# Reshaping a nanobody against a nucleotidyl transferase domain

The surface covered by this nanobody ran from the target's N-terminal helix, across a short helix and the loop after it, to the C-terminal helix, with a separate loop at one edge. The target was a polymerase nucleotidyl transferase domain-containing protein from Candidatus Uhrbacteria.

Target sequence: MTRALLEQVRNLQIPLGSYVLFGSAPMGVRGMREIKGVDIVVIPEVFEDFKKKPDWVFEIKPNGSECLRQGSLEMFHGWWPGEWDVAKLIAEADLLEGLPFVRLEEVKRWKQMRNSDKDKVDLQLIASYQGL

Starting nanobody: QVQLVETGGGLVQAGGSLRLSCAASGNTFGLRMMGWYRQAPGKQRELVAAIFIGGIAAYADSVQGRFTISRDNAKNAVYLQMNSLTPEDTAVYFCNANTGPRNADSVADFYWGQGTQVTVSS

Backbone model:
């Protein structure tokens, strides 16, 4: 699941420096759990380009966020909750197998702010991973 | 390659208990995380419990306090003790494991068992 999803992202051929993978993908690539989808955070120009593509469905999430969806891939031009500097997230990304991932500390901070039931489980997994 | 084989599934009445076992074989050097996922009919597969090689465990909220994960590193086996079962626990239970990334630039590989059915009747 995780590896197959990452290959779908790679096949999009988004230029390096214009996107970063957020959400749970930074946890999955480190072996904390499998992931069901990939959250792609992009610069505004990339978001507008993909919005024109017929295979990408525009939707507004319940929290008001703009999203483009293709199957298990979701694309955003911002992040929430909290304030997130997309350019900084991209610049500081961890490159793994040529793909850029948000640093684990930023994923941890995000989950602490959101603190859903699923985020509480993920925080346990992150803590267990860091105790290695 | 790592092969995972689950045992211990079956039919049990509500309030009952089951113990699932999963044995890893093949190229098992470096297994770091072992765990259990479940999939009920019409639902997505969800994490139930995970345990890292150091023995620290994580649990889904829905099973906290009722299920206990443990591992035997010498046998490369993981166990799930399931107590106070309810019909909502009915699912196929899958063993999962990974070796972690081989180096700082790589991505973890995950391995799956074929699953064992757990059915909890009222």
């Amino acid at each position: 699941m995780t590896r197959a999803l990452l290959e779908q992202v790679r096949n999009l051929q988004i230029p390096l420096g214009s996107y970063v993978l957020f959400g749970s993908a930074p946890m999955g690539v480190r072996g904390m759990r499998e992931i069901k989808g990939v959250d792609i955070v992009v610069i505004p120009e990339v978001f507008e380009d993909f919005k024109k593509k017929p295979d990408w469905v525009f939707e507004i999430k319940p929290n008001g966020s703009e999203c483009l969806r293709q199957g298990s891939l979701e694309m955003f031009h911002g992040w929430w909750p909290g304030e997130w500097d997309v350019a900084k997230l991209i610049a500081e990304a961890d490159l793994l197998e040529g793909l850029p991932f948000v640093r684990l500390e930023e994923v941890k901070r995000w989950k602490q702010m959101r603190n859903s039931d699923k985020d509480k489980v993920d925080l346990q997994l992150i803590a267990s991973y860091q105790g290695l | 390659q790592v092969q995972l084989v689950e045992t211990g599934g079956g039919l049990v009445q509500a309030g009952g208990s089951l113990r699932l076992s999963c044995a890893a074989s093949g190229n098992t050097f470096g297994l770091r995380m072992m765990g259990w996922y479940r999939q009920a009919p019409g639902k997505q597969r969800e994490l139930v419990a995970a345990i890292f090689i150091g023995g620290i465990a994580a649990y889904a909220d829905s099973v906290q306090g009722r299920f206990t994960i443990s591992r035997d590193n010498a046998k490369n086996a993981v166990y799930l003790q399931m107590n106070s079962l309810t019909p909502e626990d009915t699912a196929v239970y899958f063993c999962n494991a990974n070796t972690g990334p081989r180096n700082a630039d790589s991505v973890a590989d995950f391995y799956w068992g074929q699953g064992t059915q757990v059915t909890v009747s009222s």

All structures were computed, and each effect came from comparing predicted interfaces, with nothing measured. Numbering runs sequentially along each chain rather than following an antibody scheme.

At the start, the binder's CDR2 lay against the C-terminal helix around target Q124–Y129, while CDR3 reached target R3, V29–E34 and E97. Each step was built on the best design so far and judged against it.

## Step 1: R32→I, G54→N, D105→G and V107→I

Binder R32 in CDR1 only grazed target Y129, and G54 in CDR2 had no lasting contact. In CDR3, D105 and V107 hydrogen-bonded through their backbones to target E97, and V107 also touched target R3, L6 and V29.

Predicted engagement of the target intensified, and all four replacements were carried forward. Binder I32 now packed against target Y129 and L132, N54 reached L132, and the E97 bonds survived. Better cover of the hydrophobic helix end may have helped, though no single replacement could be credited from this step.

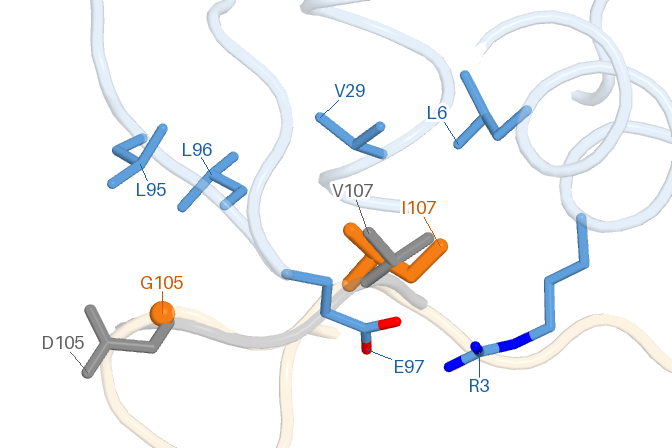
V107→I and D105→G near target R3, V29 and E97, with old side chains gray, new ones orange and target residues blue. Here and below, any dashes link polar atoms that lie close in one sampled model; the description keeps to bonds found in a majority of the models.

## Step 2: I56→K

Binder I56, in CDR2, rested against target S128.

The lysine variant far outperformed the best design so far in the prediction and took its place. K56 still lay on S128, but binder N54 gained hydrogen bonds to the backbone of target S128 and G131, and binder I53 met target L132. A flexible, polar side chain probably suited this small polar neighbor better than a branched hydrophobe did, letting the loop settle onto the helix end.

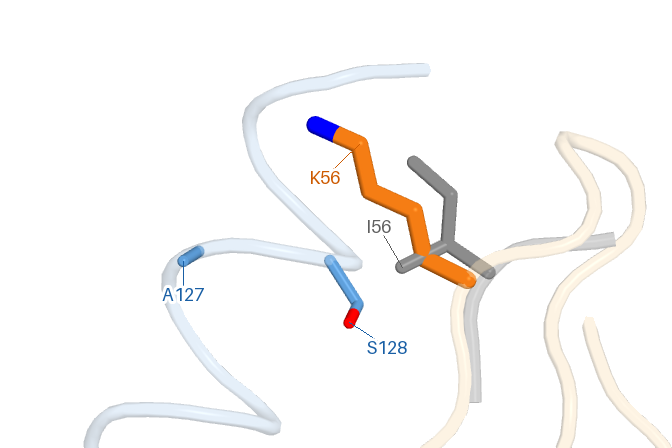
I56→K beside target A127 and S128.

## Step 3: F52→W

The ring of binder F52, in CDR2, sat among target M32, L125, S128, Y129 and L132.

The modeled complex suggested much looser binding, and phenylalanine stayed. Tryptophan lost target L125 and Y129, while binder N54 lost its bond to target S128. The larger ring apparently fitted this mostly hydrophobic patch poorly and disturbed its neighbors.

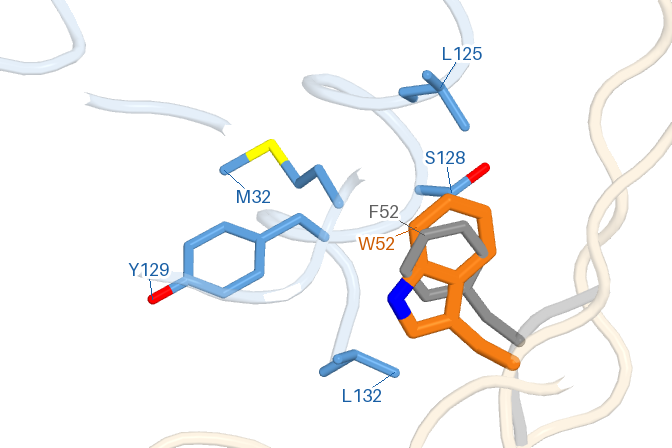
F52→W among target M32, L125, S128, Y129 and L132.

## Step 4: L31→I

Binder L31, in CDR1, made no consistent contact with the target.

The model estimated essentially no change in binding, and the replacement was not kept. Isoleucine stayed clear of the target too, as might be expected for an exchange of isomers away from the interface.

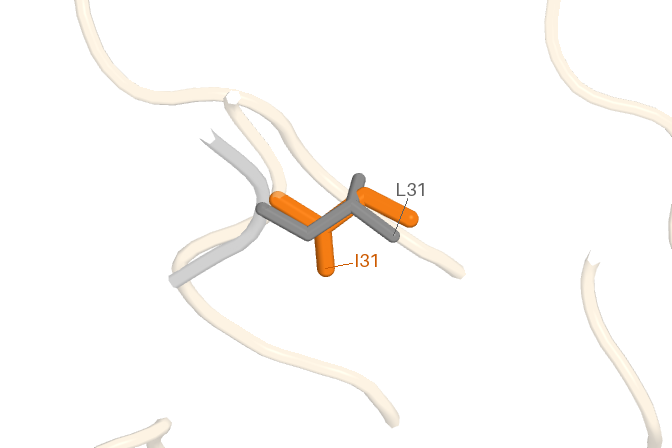
L31→I, with no target residue near enough to draw.

## Step 5: A50→R and G105→A

Binder A50, in CDR2, just brushed target L125, and G105 shared a backbone hydrogen bond with target E97.

Here predicted binding fell sharply, and both replacements were dropped. R50 bonded to the backbone of target M32 and lay against M32, R33 and L125, while A105 kept the E97 bond. However, binder I32 and I53 came away from the helix end. A long cation beside target R33 may have been costly despite its new contacts, although the alanine could have contributed.

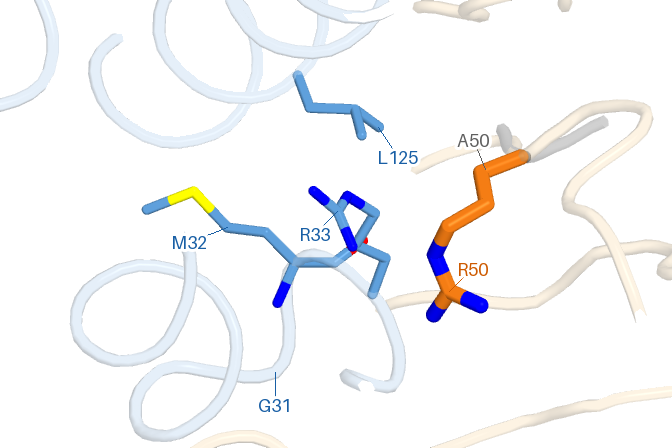
A50→R near target G31, M32, R33 and L125.

## Step 6: I107→P and F110→R

In CDR3, binder I107 lay against target R3, V29 and E97, with a backbone bond to E97. Binder F110 covered target G28, G31, R33 and E34.

Predicted engagement waned greatly, and the pair was discarded. The variant could not be placed on the target with confidence, so any explanation rested on chemistry alone. Proline lacks a backbone NH and restricts the loop, while arginine would exchange a flat hydrophobic ring for positive charge near target R33.

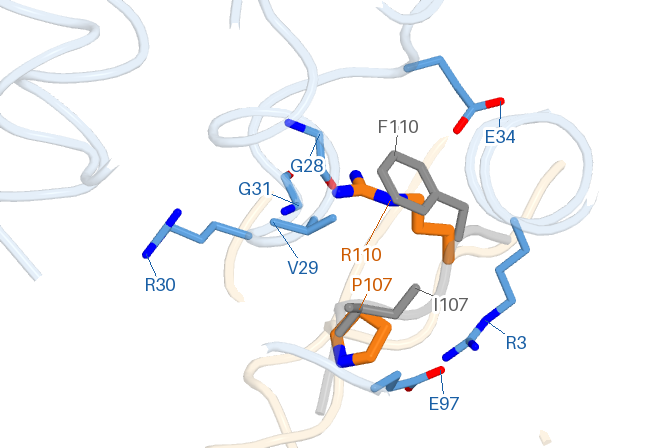
F110→R and I107→P laid onto the earlier design's pose, near target R3, G28–G31, E34 and E97.

## Step 7: N98→Y, I107→F, A108→I and F110→Y

All four positions lay in CDR3. Binder N98 hydrogen-bonded to the backbone of target G31, and A108 to that of target V29, while I107 and F110 packed on either side of V29 and R30 as before.

This set was predicted to fall far short of the best design so far and was set aside. No reliable pose emerged. Every replacement added bulk, which may have crowded a loop lying close to the target's backbone.

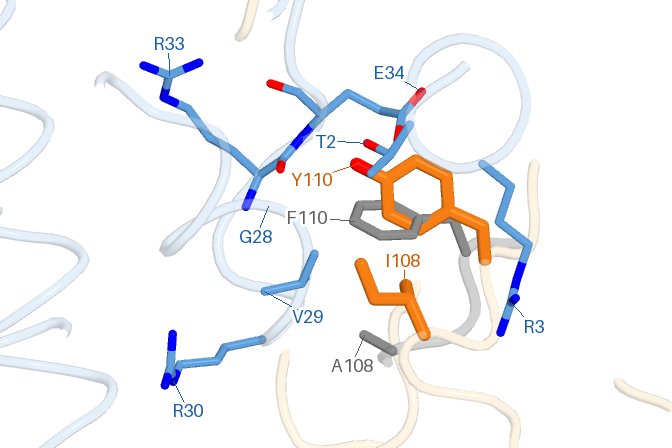
F110→Y and A108→I laid onto the earlier design's pose, near target R3, G28–R30, R33 and E34.

## Step 8: F52→L

Binder F52 bridged target M32 and the C-terminal helix, from L125 to L132.

Modeling pointed to far looser binding, so F52 remained. Leucine touched target S128, Y129 and L132 but missed M32 and L125. Together with the tryptophan result, this suggested that the site needed phenylalanine's particular size and shape as well as its hydrophobicity.

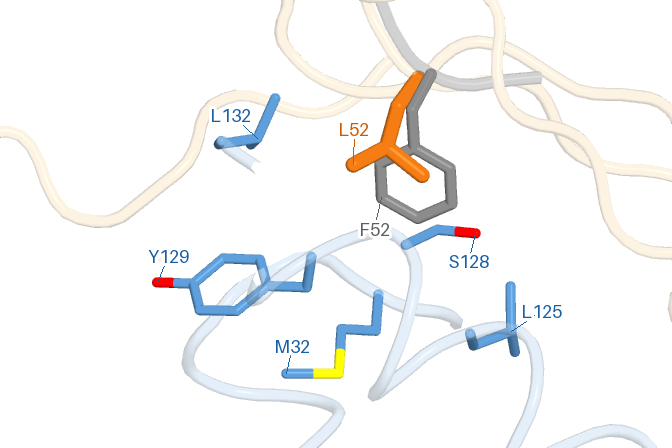
F52→L among target M32, L125, S128, Y129 and L132.

## Step 9: A57→V and N98→E

Binder A57, in CDR2, lightly touched target Q124 and S128, while N98 lay against target G31 and bonded to its backbone.

The model estimated a large loss of binding, and neither replacement was retained. Again the pose was too uncertain to read. Glutamate would put a longer, charged group against the target's backbone, but the valine's share could not be separated.

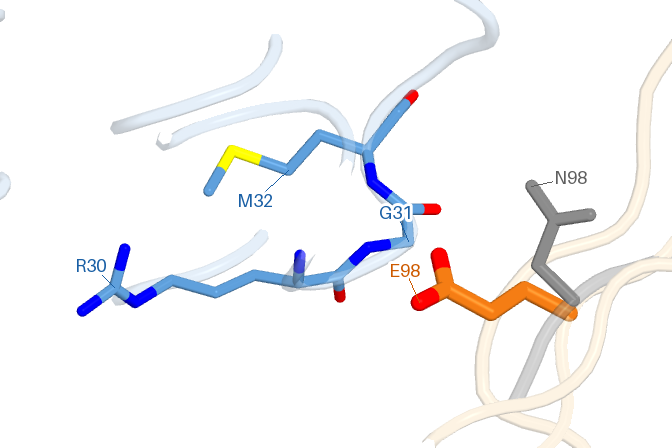
N98→E laid onto the earlier design's pose, beside target R30, G31 and M32.

## Step 10: A50→W

The methyl group of binder A50 sat at the edge of contact with target L125.

Here computed binding dropped steeply, and alanine was kept. W50 packed against target V121, Q124 and L125, yet binder I53 lost target L132 and N54 lost its S128 bond. As with arginine, a large side chain here seemed to pry CDR2 away from the helix end.

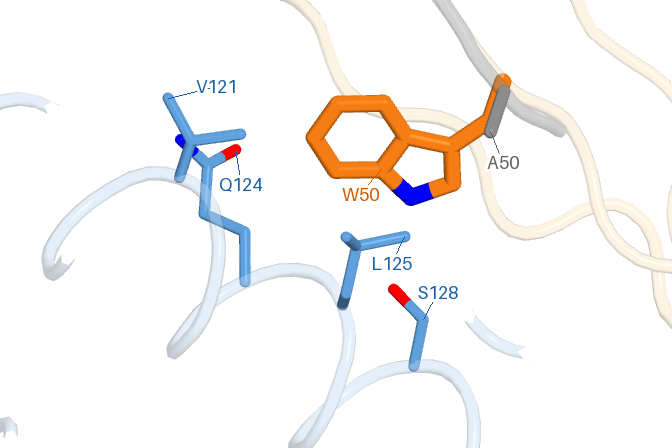
A50→W against target V121, Q124, L125 and S128.

## Step 11: G105→D

This replacement restored the starting residue where binder G105 bonded, backbone to backbone, with target E97.

Predicted engagement waned, and glycine stayed. The bond persisted, so the contacts did not explain the loss. Glycine's backbone freedom, or the absence of negative charge near E97, may have mattered. The reversal did suggest that D105→G had contributed in step 1.

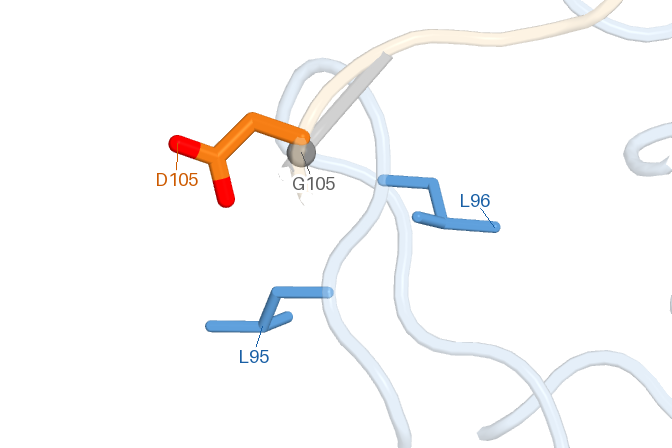
G105→D near target L95 and L96.

## Step 12: I32→S and Y59→N

Binder I32 packed against target Y129 and L132, while Y59, in CDR2, skimmed target V121 and Q124.

The pair was predicted to underperform the best design so far by a wide margin and was rejected. N59 made a backbone bond to target Q124, but S32 hardly reached L132, and binder F52 lost target L125. Removing hydrophobic cover from the helix end was a plausible cause, though position 59 changed too.

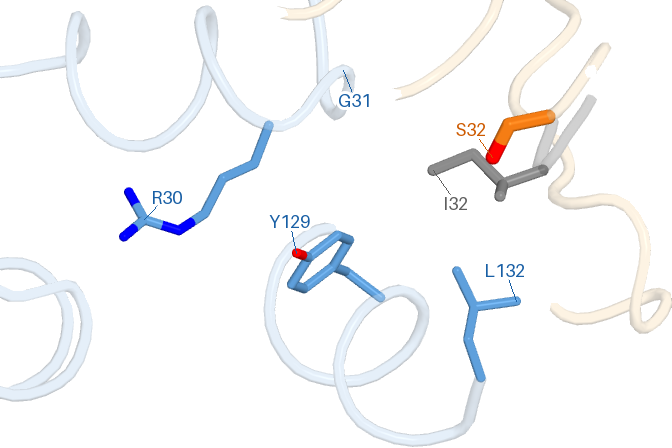
I32→S near target R30, G31, Y129 and L132.

## Step 13: L31→I and N98→G

Binder L31 remained clear of the target, whereas N98 both touched target G31 and hydrogen-bonded to its backbone.

The modeled complex suggested tighter binding, and both replacements were carried forward. G98 gave up the bond and only grazed G31. In the framework, binder W112 regained a hydrogen bond to target E34 as Y37 lost one. Since L31→I alone had been neutral, the glycine was the likelier source of the gain. It may have relieved crowding, consistent with the poor showing of variants carrying tyrosine or glutamate there.

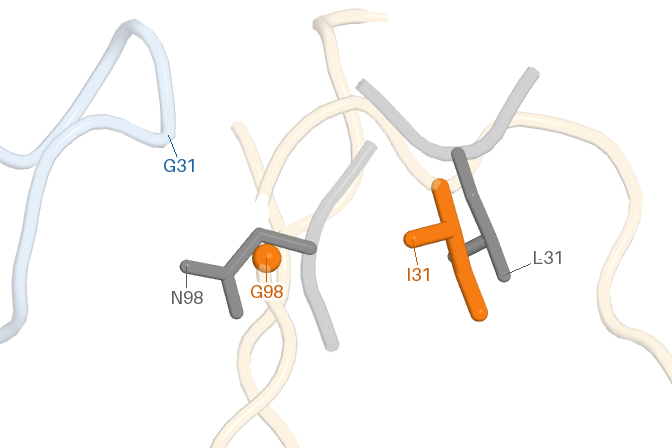
N98→G and L31→I, with target G31 drawn.

## Step 14: A58→G

Binder A58, in CDR2, nestled against target Q124 and L125.

The model estimated about the same binding, and alanine was retained. Glycine made only faint contact, and binder L47 left target L125, while binder Y37 recovered its bond to target E34. These changes either offset each other or mattered little.

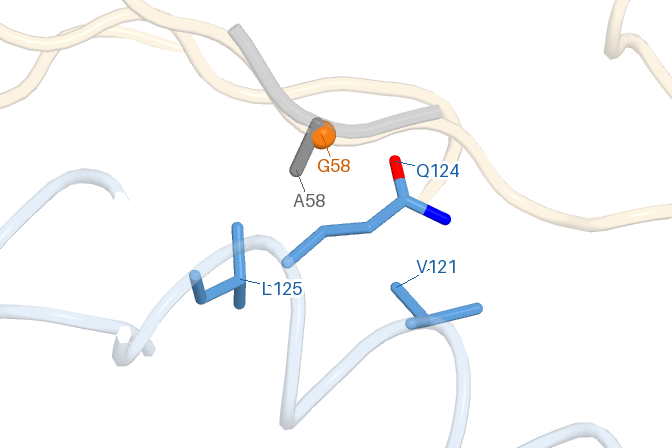
A58→G beside target V121, Q124 and L125.

## Step 15: I32→T, F52→Y, Y59→I and P101→S

Binder I32 and F52 both covered target Y129 and L132, with F52 extending to M32 and L125. Binder Y59 made a backbone bond to target Q124, and P101, in CDR3, rested on target R30.

Here predicted binding was far lower, and the set was dropped. T32 had no stable contact and Y52 lost target M32 and L125. I59 kept its bond, and S101 formed one to target Y129. Added polarity at positions 32 and 52 probably spoiled the hydrophobic packing, though neither was isolated.

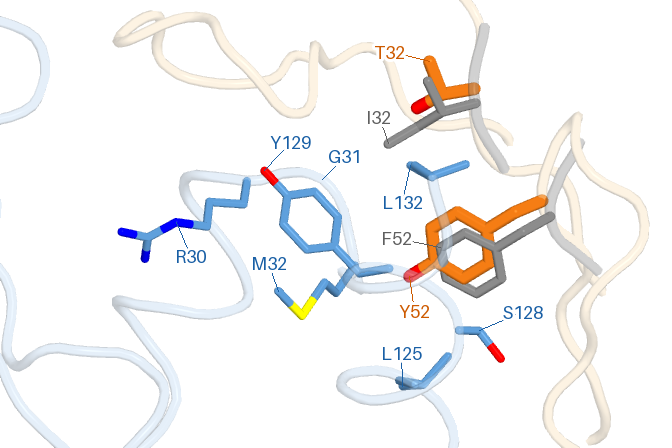
F52→Y and I32→T near target M32, L125, Y129 and L132.

## Step 16: I107→P and F110→M

Binder I107 packed against target V29 and made backbone bonds to R3 and E97, while F110 spanned target G28, G31, R33 and E34.

Predicted engagement waned markedly, and neither replacement was kept. P107 lost those bonds, neighboring G105 lost its own to target E97, and M110 no longer reached target G28. Proline had likely disrupted the backbone pairing, but both variants containing it had also lost F110.

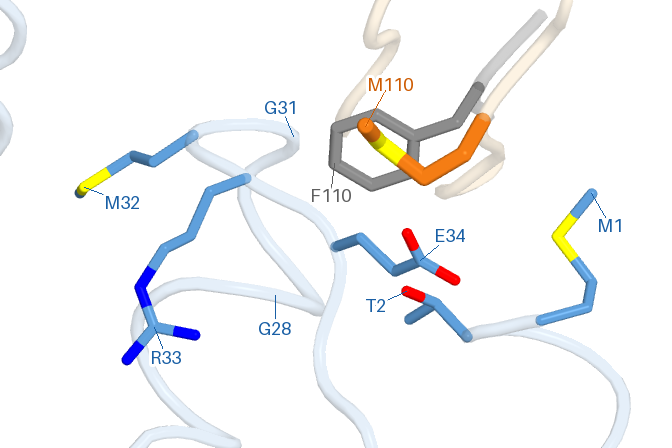
F110→M near target G28, G31, R33 and E34.

## Step 17: G98→L and P101→L

Binder G98 lay lightly against target G31, and P101 against target R30.

The prediction placed this pair far below the best design so far, and it was discarded. The model found no dependable pose. Renewed bulk at position 98 fitted the crowding interpretation, although losing proline's rigidity could also have altered CDR3.

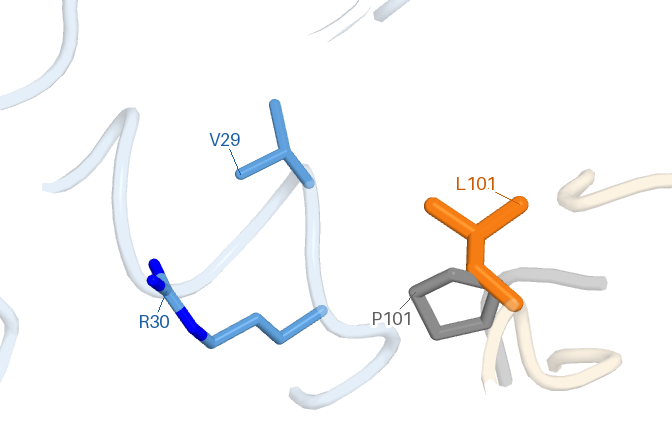
P101→L laid onto the earlier design's pose, beside target V29 and R30.

## The final design

The best design overall came from step 13 and carried L31→I, R32→I, G54→N, I56→K, N98→G, D105→G and V107→I. Its interface was modeled with confidence, and its predicted binding far exceeded that of the starting nanobody.

Final nanobody: QVQLVETGGGLVQAGGSLRLSCAASGNTFGIIMMGWYRQAPGKQRELVAAIFINGKAAYADSVQGRFTISRDNAKNAVYLQMNSLTPEDTAVYFCNAGTGPRNAGSIADFYWGQGTQVTVSS

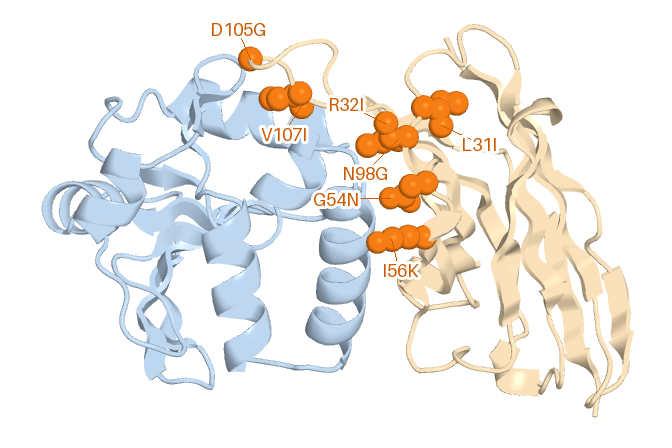
The final complex, with the target pale blue, the binder pale orange and side chains that differ from the start as orange spheres.

## What this target wants from a binder

At the C-terminal helix, the predictions favored close hydrophobic packing on target L125, Y129 and L132. Binder position 52 did best with phenylalanine, and the best designs had isoleucine at 32. Binder N54 supplied hydrogen bonds to the backbone at the helix end, and lysine was strongly preferred to isoleucine at 56.

In CDR3, the predictions favored glycine at binder positions 98 and 105, with backbone bonds from 105 and 107 to target E97 and from 108 to target V29. The leading designs also kept I107 against target V29, F110 over target G28–E34, and a salt bridge from binder D109 to target R3, although that bridge was never tested.

The predictions argued against bulk at binder position 50 and against replacing F52. Less certainly, because other replacements came with them, they disfavored large residues at 98, small polar ones at 32, proline at 107 and the loss of F110. Extra contacts did not make up for loosening the modeled grip on the helix end.